# Recognizing a loop-rich site on FAD synthase

Loops expose backbone amides and carbonyls, and a protein that covers them must replace the hydrogen bonds they made with water while fitting the side chains in between. This was the problem posed by a site on FAD synthase from Methanocorpusculum labreanum, where loops mix charged, polar and nonpolar residues. The binder was a three-helix miniprotein of 68 residues. All structures and effects on binding described here came from computation, not experiment.

Target sequence: MKKIVATGTFDILHPGHIYYLEESKKLGDELWVIVAREKNVVHKPRPIVSEDQRLKMIQSLKCVDHAVLGDQTDMYKPIREIDPAVITIGFNQKWSEEKLRADLAERNICADVVRISEYTGMPFTSSTKIIDEAVRRRTK

Starting binder: MDEAYEKFVKDALKELKEDYGIDYDTYDPNDEEEYKKVEDVFKKYAKKYGLSPKTADRVLNYLNFNDV

Structure prediction before any mutation:
Amino acid sequence: MKKIVATGTFDILHPGHIYYLEESKKLGDELWVIVAREKNVVHKPRPIVSEDQRLKMIQSLKCVDHAVLGDQTDMYKPIREIDPAVITIGFNQKWSEEKLRADLAERNICADVVRISEYTGMPFTSSTKIIDEAVRRRTK
Amino acid sequence: MDEAYEKFVKDALKELKEDYGIDYDTYDPNDEEEYKKVEDVFKKYAKKYGLSPKTADRVLNYLNFNDV
């Protein structure tokens, strides 16, 4: 059983999220998704969609076998519990891949790190772009 | 994380962009020099807010993991 871990906020769901998760699932047998808690998303405006709703949306995707909320203070706790063979990171997640691999090794988490490329096959592939277009149409 | 963490992150990201030309949303984290600067500035602002360097690392790791 090859477990894959993917992570993200997944605010307003869009095809970029689907591509990331579908490509992650192809790397193994069982896809686990760690959904960010609202309190841990601090570098941008808070997500519009609550963590419980984001969790429910992600768990409902065909390619997702399990979805869980992240830990409030130890991001590696759910990763250790899952014990994945692969951790996937999105094109826009700001991990140094070398540093992440070192940090995992220090914690005896024997997982490969794979970055999934950006999806560009459809026009609305970011939450911000969807919001901006909705505002443009509704405030004309 | 609470409102104090939001403020220290906001200040750190502002300095990175204004003083070092590092935009967190677009920089290449595999550029070792830029990544180290991001870490150093986060530790600097954590200290200013009475937080440990370990807390700075934890907060940065959450930012890096949660942005999809």

Every change was made in the binder, and each mutant was compared with the current lead, initially the starting design.

## 1. Val9→Thr/Leu63→Glu

Binder Leu63, in helix 3, rested on the target's Val42 and His43, which Val9 in helix 1 only grazed. Predicted affinity fell, and the complex could not be modelled reliably. Both changes added polarity opposite a nonpolar contact, a plausible cost.

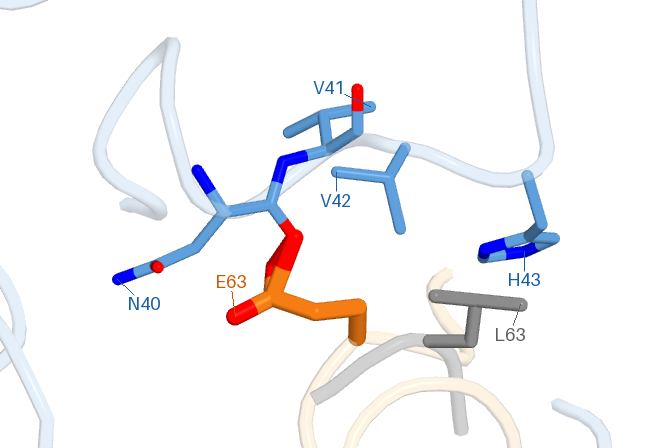
Leu63→Glu near target Val42 and His43, with the old side chain gray, the new one orange and target residues blue. Here and below, any dashes link polar atoms that lie close in one sampled model; the description keeps to bonds found in a majority of the models.

## 2. Tyr62→Lys/Asn64→Ile/Phe65→Ser

In helix 3, Tyr62 hydrogen-bonded to the target backbone at Asp71, Asp74 and Met75. Asn64 engaged target Lys94 and Trp95, and Phe65 lay against Thr7, Met75, Ile79 and Trp95. The mutant ranked lower, with no dependable binding mode. Removing both rings probably sacrificed much of the packing around target Met75.

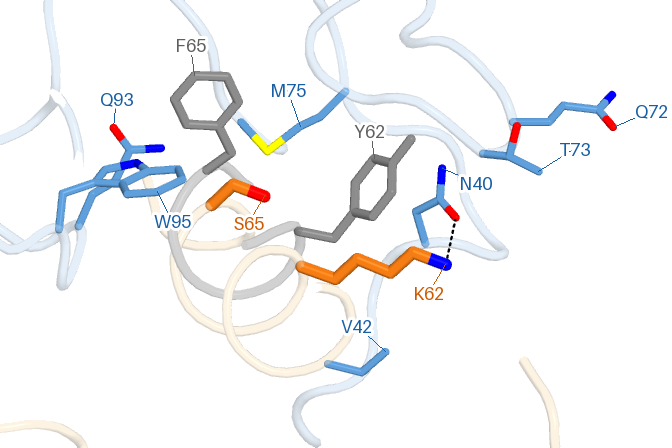
Tyr62→Lys and Phe65→Ser near target Asn40, Thr73, Met75 and Trp95.

## 3. Glu39→Asp/Arg58→Tyr/Asn64→Gln

Glu39 in helix 2 brushed target Lys99, Arg58 in helix 3 leaned on Thr73, and the Asn64 side chain bonded to the backbone of Lys94. Predicted binding was weaker and the binder's placement uncertain. The longer glutamine may have misplaced its amide, although any of the changes could have been responsible.

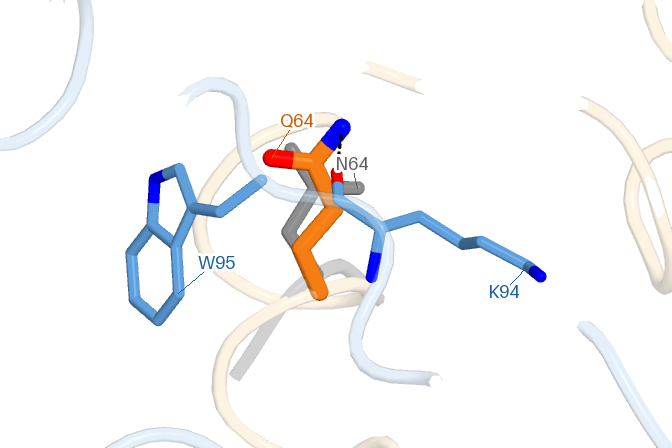
Asn64→Gln beside target Lys94 and Trp95.

## 4. Met1→Gln/Pro29→Ile

The binder's Met1 had no lasting contact, whereas Pro29, in the loop after helix 1, sat against target Lys94 and Trp95. The pair was predicted to be deleterious, and no convincing complex emerged. Proline restricts its own backbone, so replacing it may have loosened a contact loop.

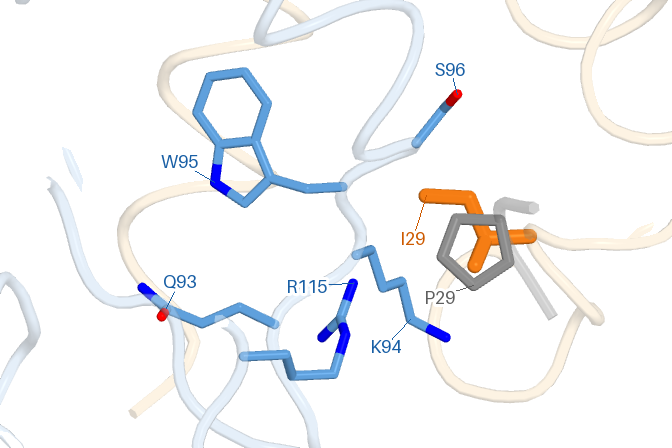
Pro29→Ile near target Lys94, Trp95 and Ser96.

## 5. Val9→Ile/Tyr27→Gln/Pro29→Ser

Binder Val9 lay at the fringe of target Val42 and His43, while the loop residues Tyr27 and Pro29 both pressed on target Lys94. Predicted affinity dropped, and the docking was unresolved. Polar replacements probably covered the lysine's hydrocarbon stem less well than the rings had.

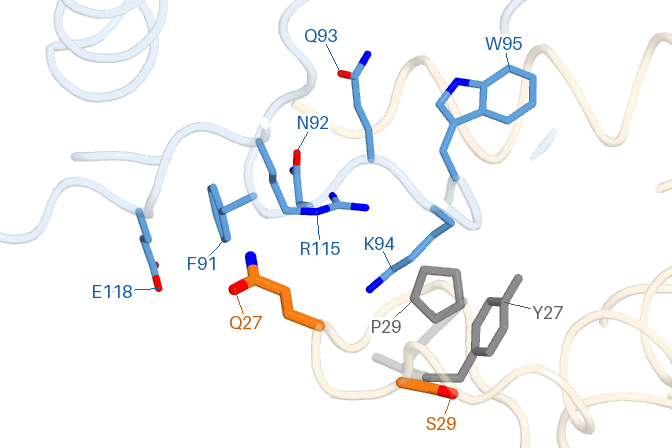
Pro29→Ser and Tyr27→Gln near target Lys94 and Trp95, with the mutant laid onto the earlier design's pose.

## 6. Glu6→Asp/Arg58→Tyr

Glu6 in helix 1 formed a salt bridge with target Arg46, and Arg58 touched target Thr73. This mutant ranked lower and lacked a trustworthy model of the complex. Aspartate may have reached too short a distance, or tyrosine may have fitted poorly against the threonine.

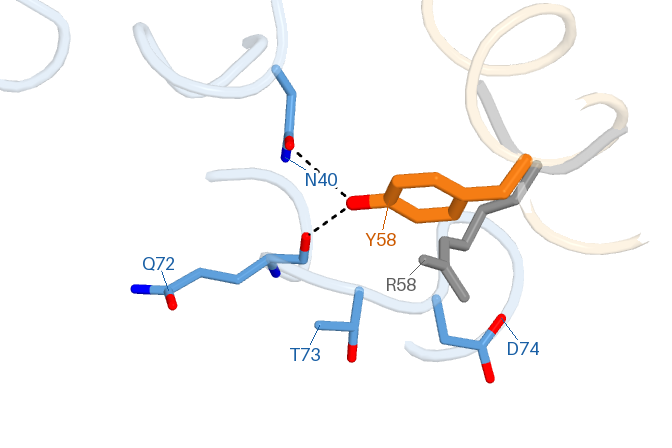
Arg58→Tyr near target Gln72, Thr73 and Asp74.

## 7. Arg58→Pro/Asn64→Leu/Asp67→Leu

Along helix 3, Arg58 met target Thr73, Asn64 met Lys94 and Trp95, and Asp67 skimmed Thr9, Asn92 and Gln93. Predicted binding weakened, with no well-defined arrangement of the partners. Proline lacks the amide hydrogen a helix needs and may have distorted this one, while the leucines may have crowded the site.

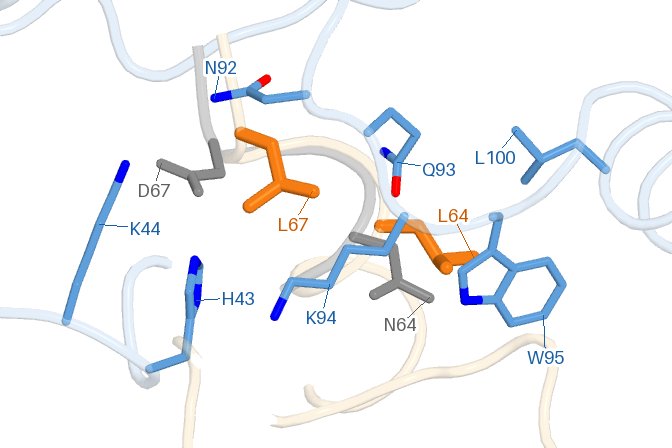
Asp67→Leu and Asn64→Leu near target Asn92, Gln93, Lys94 and Trp95.

## 8. Asn64→Ala/Phe65→Met/Asp67→Ala

Asn64 hydrogen-bonded to the target's Lys94 and Trp95, Phe65 packed between Thr7, Met75, Ile79 and Trp95, and Asp67 made only glancing contacts. Predicted affinity rose sharply, and the mutant became the current lead.

Ala64 gave up the hydrogen bonds but stayed against target Lys94 and Trp95. Met65 left Ile79 and reached Gly8 and Ala36, while Ala67 settled on Asn92 and Gln93, bonding to Asn92 through its backbone. Two small, helix-favoring residues and a flexible nonpolar one probably let the helix seat more closely, though their contributions could not be separated.

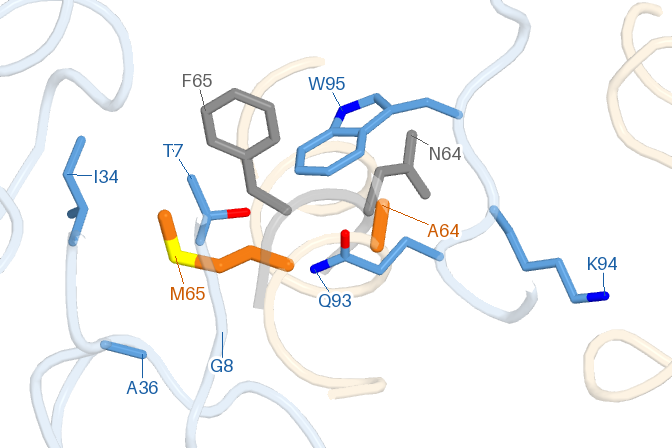
Phe65→Met and Asn64→Ala among target Thr7, Gly8, Ala36, Lys94 and Trp95.

## 9. Glu6→Arg/Asn66→Ala

Glu6 paired with target Arg46. Asn66 touched target Val41 and bonded to Thr9 through its main chain and to the backbone of Asn40 through its side chain. Predicted binding was stronger, and these changes also joined the lead.

Arg6 hydrogen-bonded to the backbone of target Val41 and Lys44 and lay on Val42 and Arg46, despite the like charge. Ala66 kept the Thr9 and Val41 contacts, and binder Leu13 now met target His43. Arginine's reach to backbone carbonyls may have outweighed the lost salt bridge, but the alanine could also have supplied the gain.

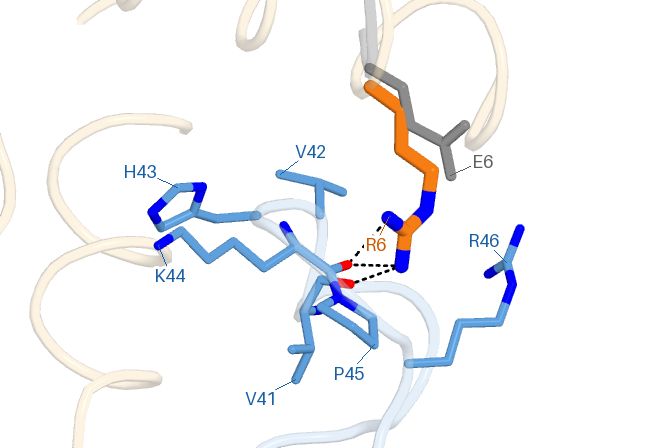
Glu6→Arg beside the target loop from Val41 to Arg46.

## 10. Asn61→Gln/Val68→Phe

Asn61 in helix 3 touched target Met75 and hydrogen-bonded to Trp95. The C-terminal Val68 nestled among target Gly8, Phe10, Tyr20 and Gln93, with backbone bonds to Phe10 and His17. The mutant ranked below the lead. Gln61 packed against target Met75, Tyr76 and Trp95 but lost the hydrogen bond, a possible cause, and Phe68 extended toward Phe91 and Asn92.

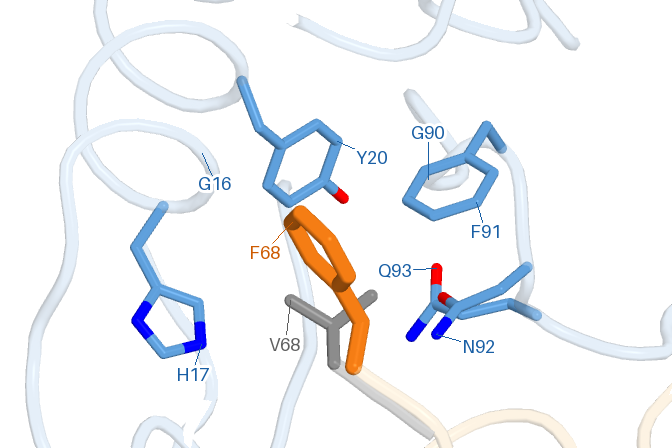
Val68→Phe near target His17, Tyr20, Phe91 and Gln93.

## 11. Arg58→Met/Tyr62→Asn/Val68→Phe

Arg58 and Tyr62 shared target Thr73, the tyrosine also bonding to the neighboring backbone, and Val68 lay by target Phe10 and Tyr20. Predicted affinity fell. Met58 retained Thr73 and Phe68 spread over His17, Tyr20 and Phe91, but Asn62 touched only Asn40. It was probably too short to replace tyrosine's ring and hydroxyl.

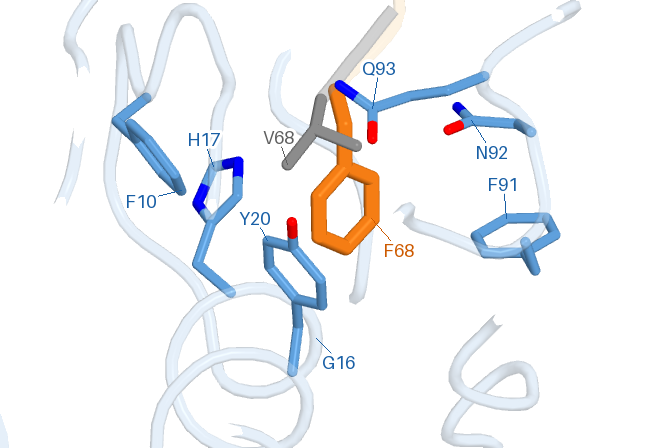
Val68→Phe among target Phe10, His17, Tyr20 and Phe91.

## 12. Tyr27→Phe/Ala67→Asp

Tyr27 held target Lys94 by packing and a backbone bond, and Ala67 sat against target Asn92 and Gln93. The combination was predicted to be deleterious. Phe27 preserved its contacts, and Asp67 even added a salt bridge to target Lys44 and a hydrogen bond to His43. The contacts did not readily explain the loss, though stripping water from a carboxylate may have cost more than those bonds returned.

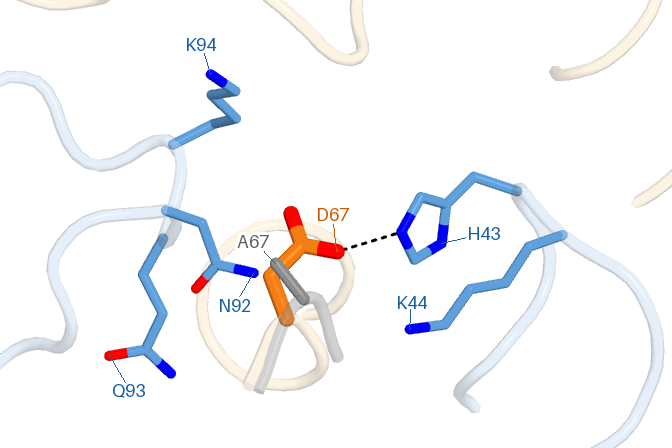
Ala67→Asp near target His43, Lys44, Asn92 and Gln93.

## 13. Arg58→Met/Val68→Phe

Arg58 rested on target Thr73, and Val68 on Gly8, Phe10, Tyr20 and Gln93. The pair was predicted to be about neutral and was not adopted. Met58 kept Thr73, while Phe68 traded Gly8 and Phe10 for neighbors including His17 and Phe91. Mutant 11 differed only by Tyr62→Asn, which therefore accounted for its lower rank. More loosely, the comparison implicated Asn61→Gln in mutant 10.

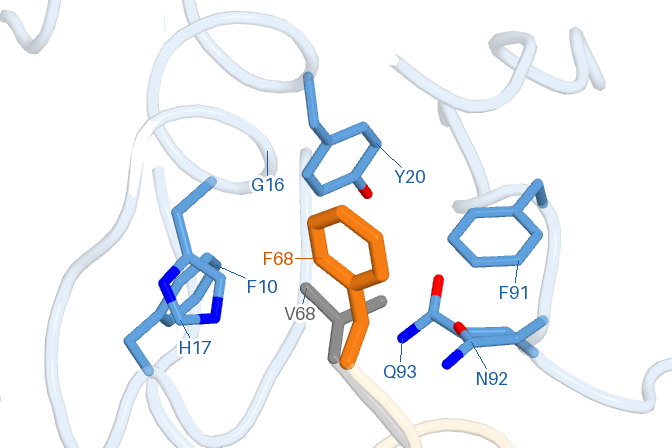
Val68→Phe beside target Gly16, His17, Tyr20 and Phe91.

## 14. Pro29→Tyr/Asn61→Glu/Ala67→Ser

Pro29 lay on target Lys94 and Trp95, Asn61 bonded to Trp95, and Ala67 packed against Asn92 and Gln93. Predicted binding was much weaker. Tyr29 gained a hydrogen bond to target Arg115, but binder Tyr27 and Asn30 lost theirs to Lys94 and Glu97. Glu61 forfeited the Trp95 bond and approached the like-charged target Asp103, while Ser67 no longer packed on Asn92. A disturbed loop and charge repulsion may both have contributed.

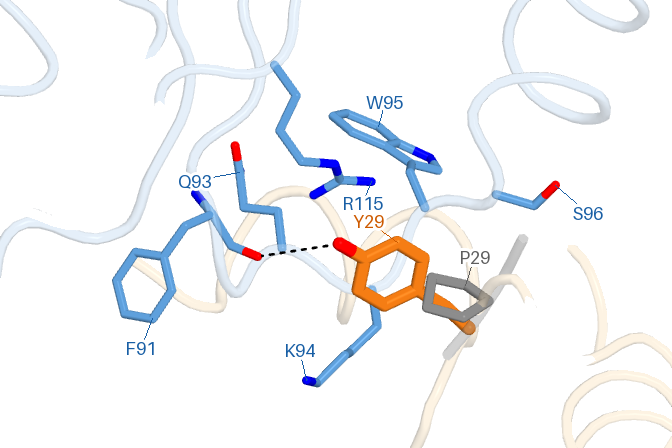
Pro29→Tyr near target Lys94, Trp95 and Arg115.

## 15. Tyr5→Lys/Asn61→Gly/Val68→Ala

Tyr5 in helix 1 just reached target Val42, Asn61 engaged Met75 and Trp95, and Val68 filled the space by Phe10 and Tyr20. Predicted affinity fell steeply. Lys5 found no stable partner, Gly61 scarcely met the target, and Ala68 kept backbone bonds but packed only on Gln93. Lost packing, and glycine's tendency to destabilize helices, were likely reasons.

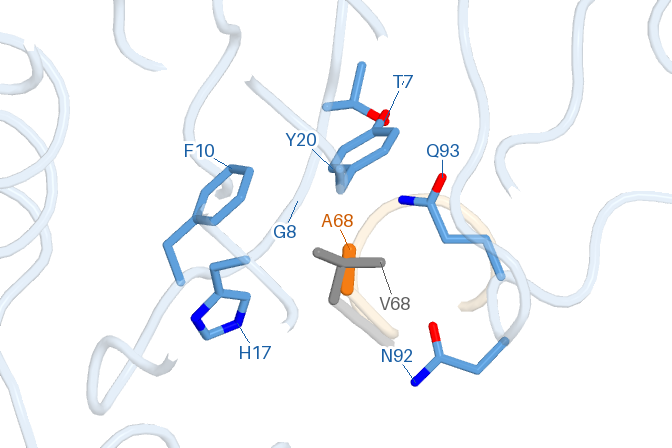
Val68→Ala near target Gly8, Phe10, Tyr20 and Gln93.

## 16. Leu13→Ile/Tyr24→His

Leu13 in helix 1 contacted target His43, and the loop residue Tyr24 contacted Lys94. The mutant ranked far lower. His24 touched both of these, but Ile13 merely grazed Val42, and binder Arg6 lost its hold on Val41, Val42 and Arg46. Helix 1 may have shifted against this target loop.

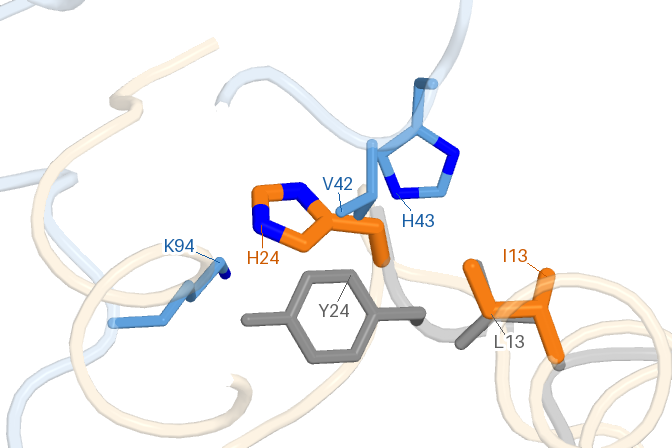
Tyr24→His and Leu13→Ile near target Val42, His43 and Lys94, with the old binder laid onto the new pose.

## What the site favored

The best design was mutant 9, carrying Glu6→Arg/Asn64→Ala/Phe65→Met/Asn66→Ala/Asp67→Ala. It ranked far above the start, and its interface was predicted with confidence.

Final binder: MDEAYRKFVKDALKELKEDYGIDYDTYDPNDEEEYKKVEDVFKKYAKKYGLSPKTADRVLNYLAMAAV

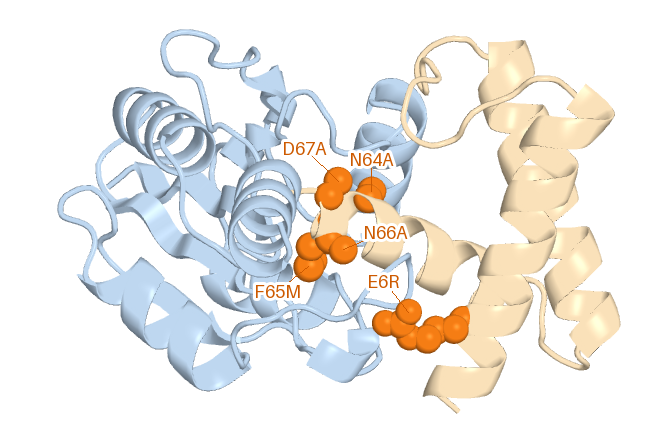
The final complex, with the target pale blue, the binder pale orange and side chains that differ from the start as orange spheres.

The predictions favored an interface built on the end of binder helix 3. Alanines at 64, 66 and 67 accompanied backbone bonds to target Gln93, Thr9 and Asn92, and flexible Met65 fitted among Thr7, Ala36, Met75 and Trp95. Position 62 favored tyrosine, spanning the target's Asp71–Met75 loop, and position 61 asparagine, bonded to Trp95. Position 68 suited valine and appeared to tolerate phenylalanine.

On the flanks, the predictions favored binder Arg6 and Leu13 along the target's Val41–Arg46 loop, and Tyr24, Tyr27 and Pro29 around target Lys94. They argued against shortening Tyr62 and, more tentatively because the changes came in groups, against replacing Pro29 or Asn61, putting bulk at 64, or introducing carboxylates at 61, 63 or 67.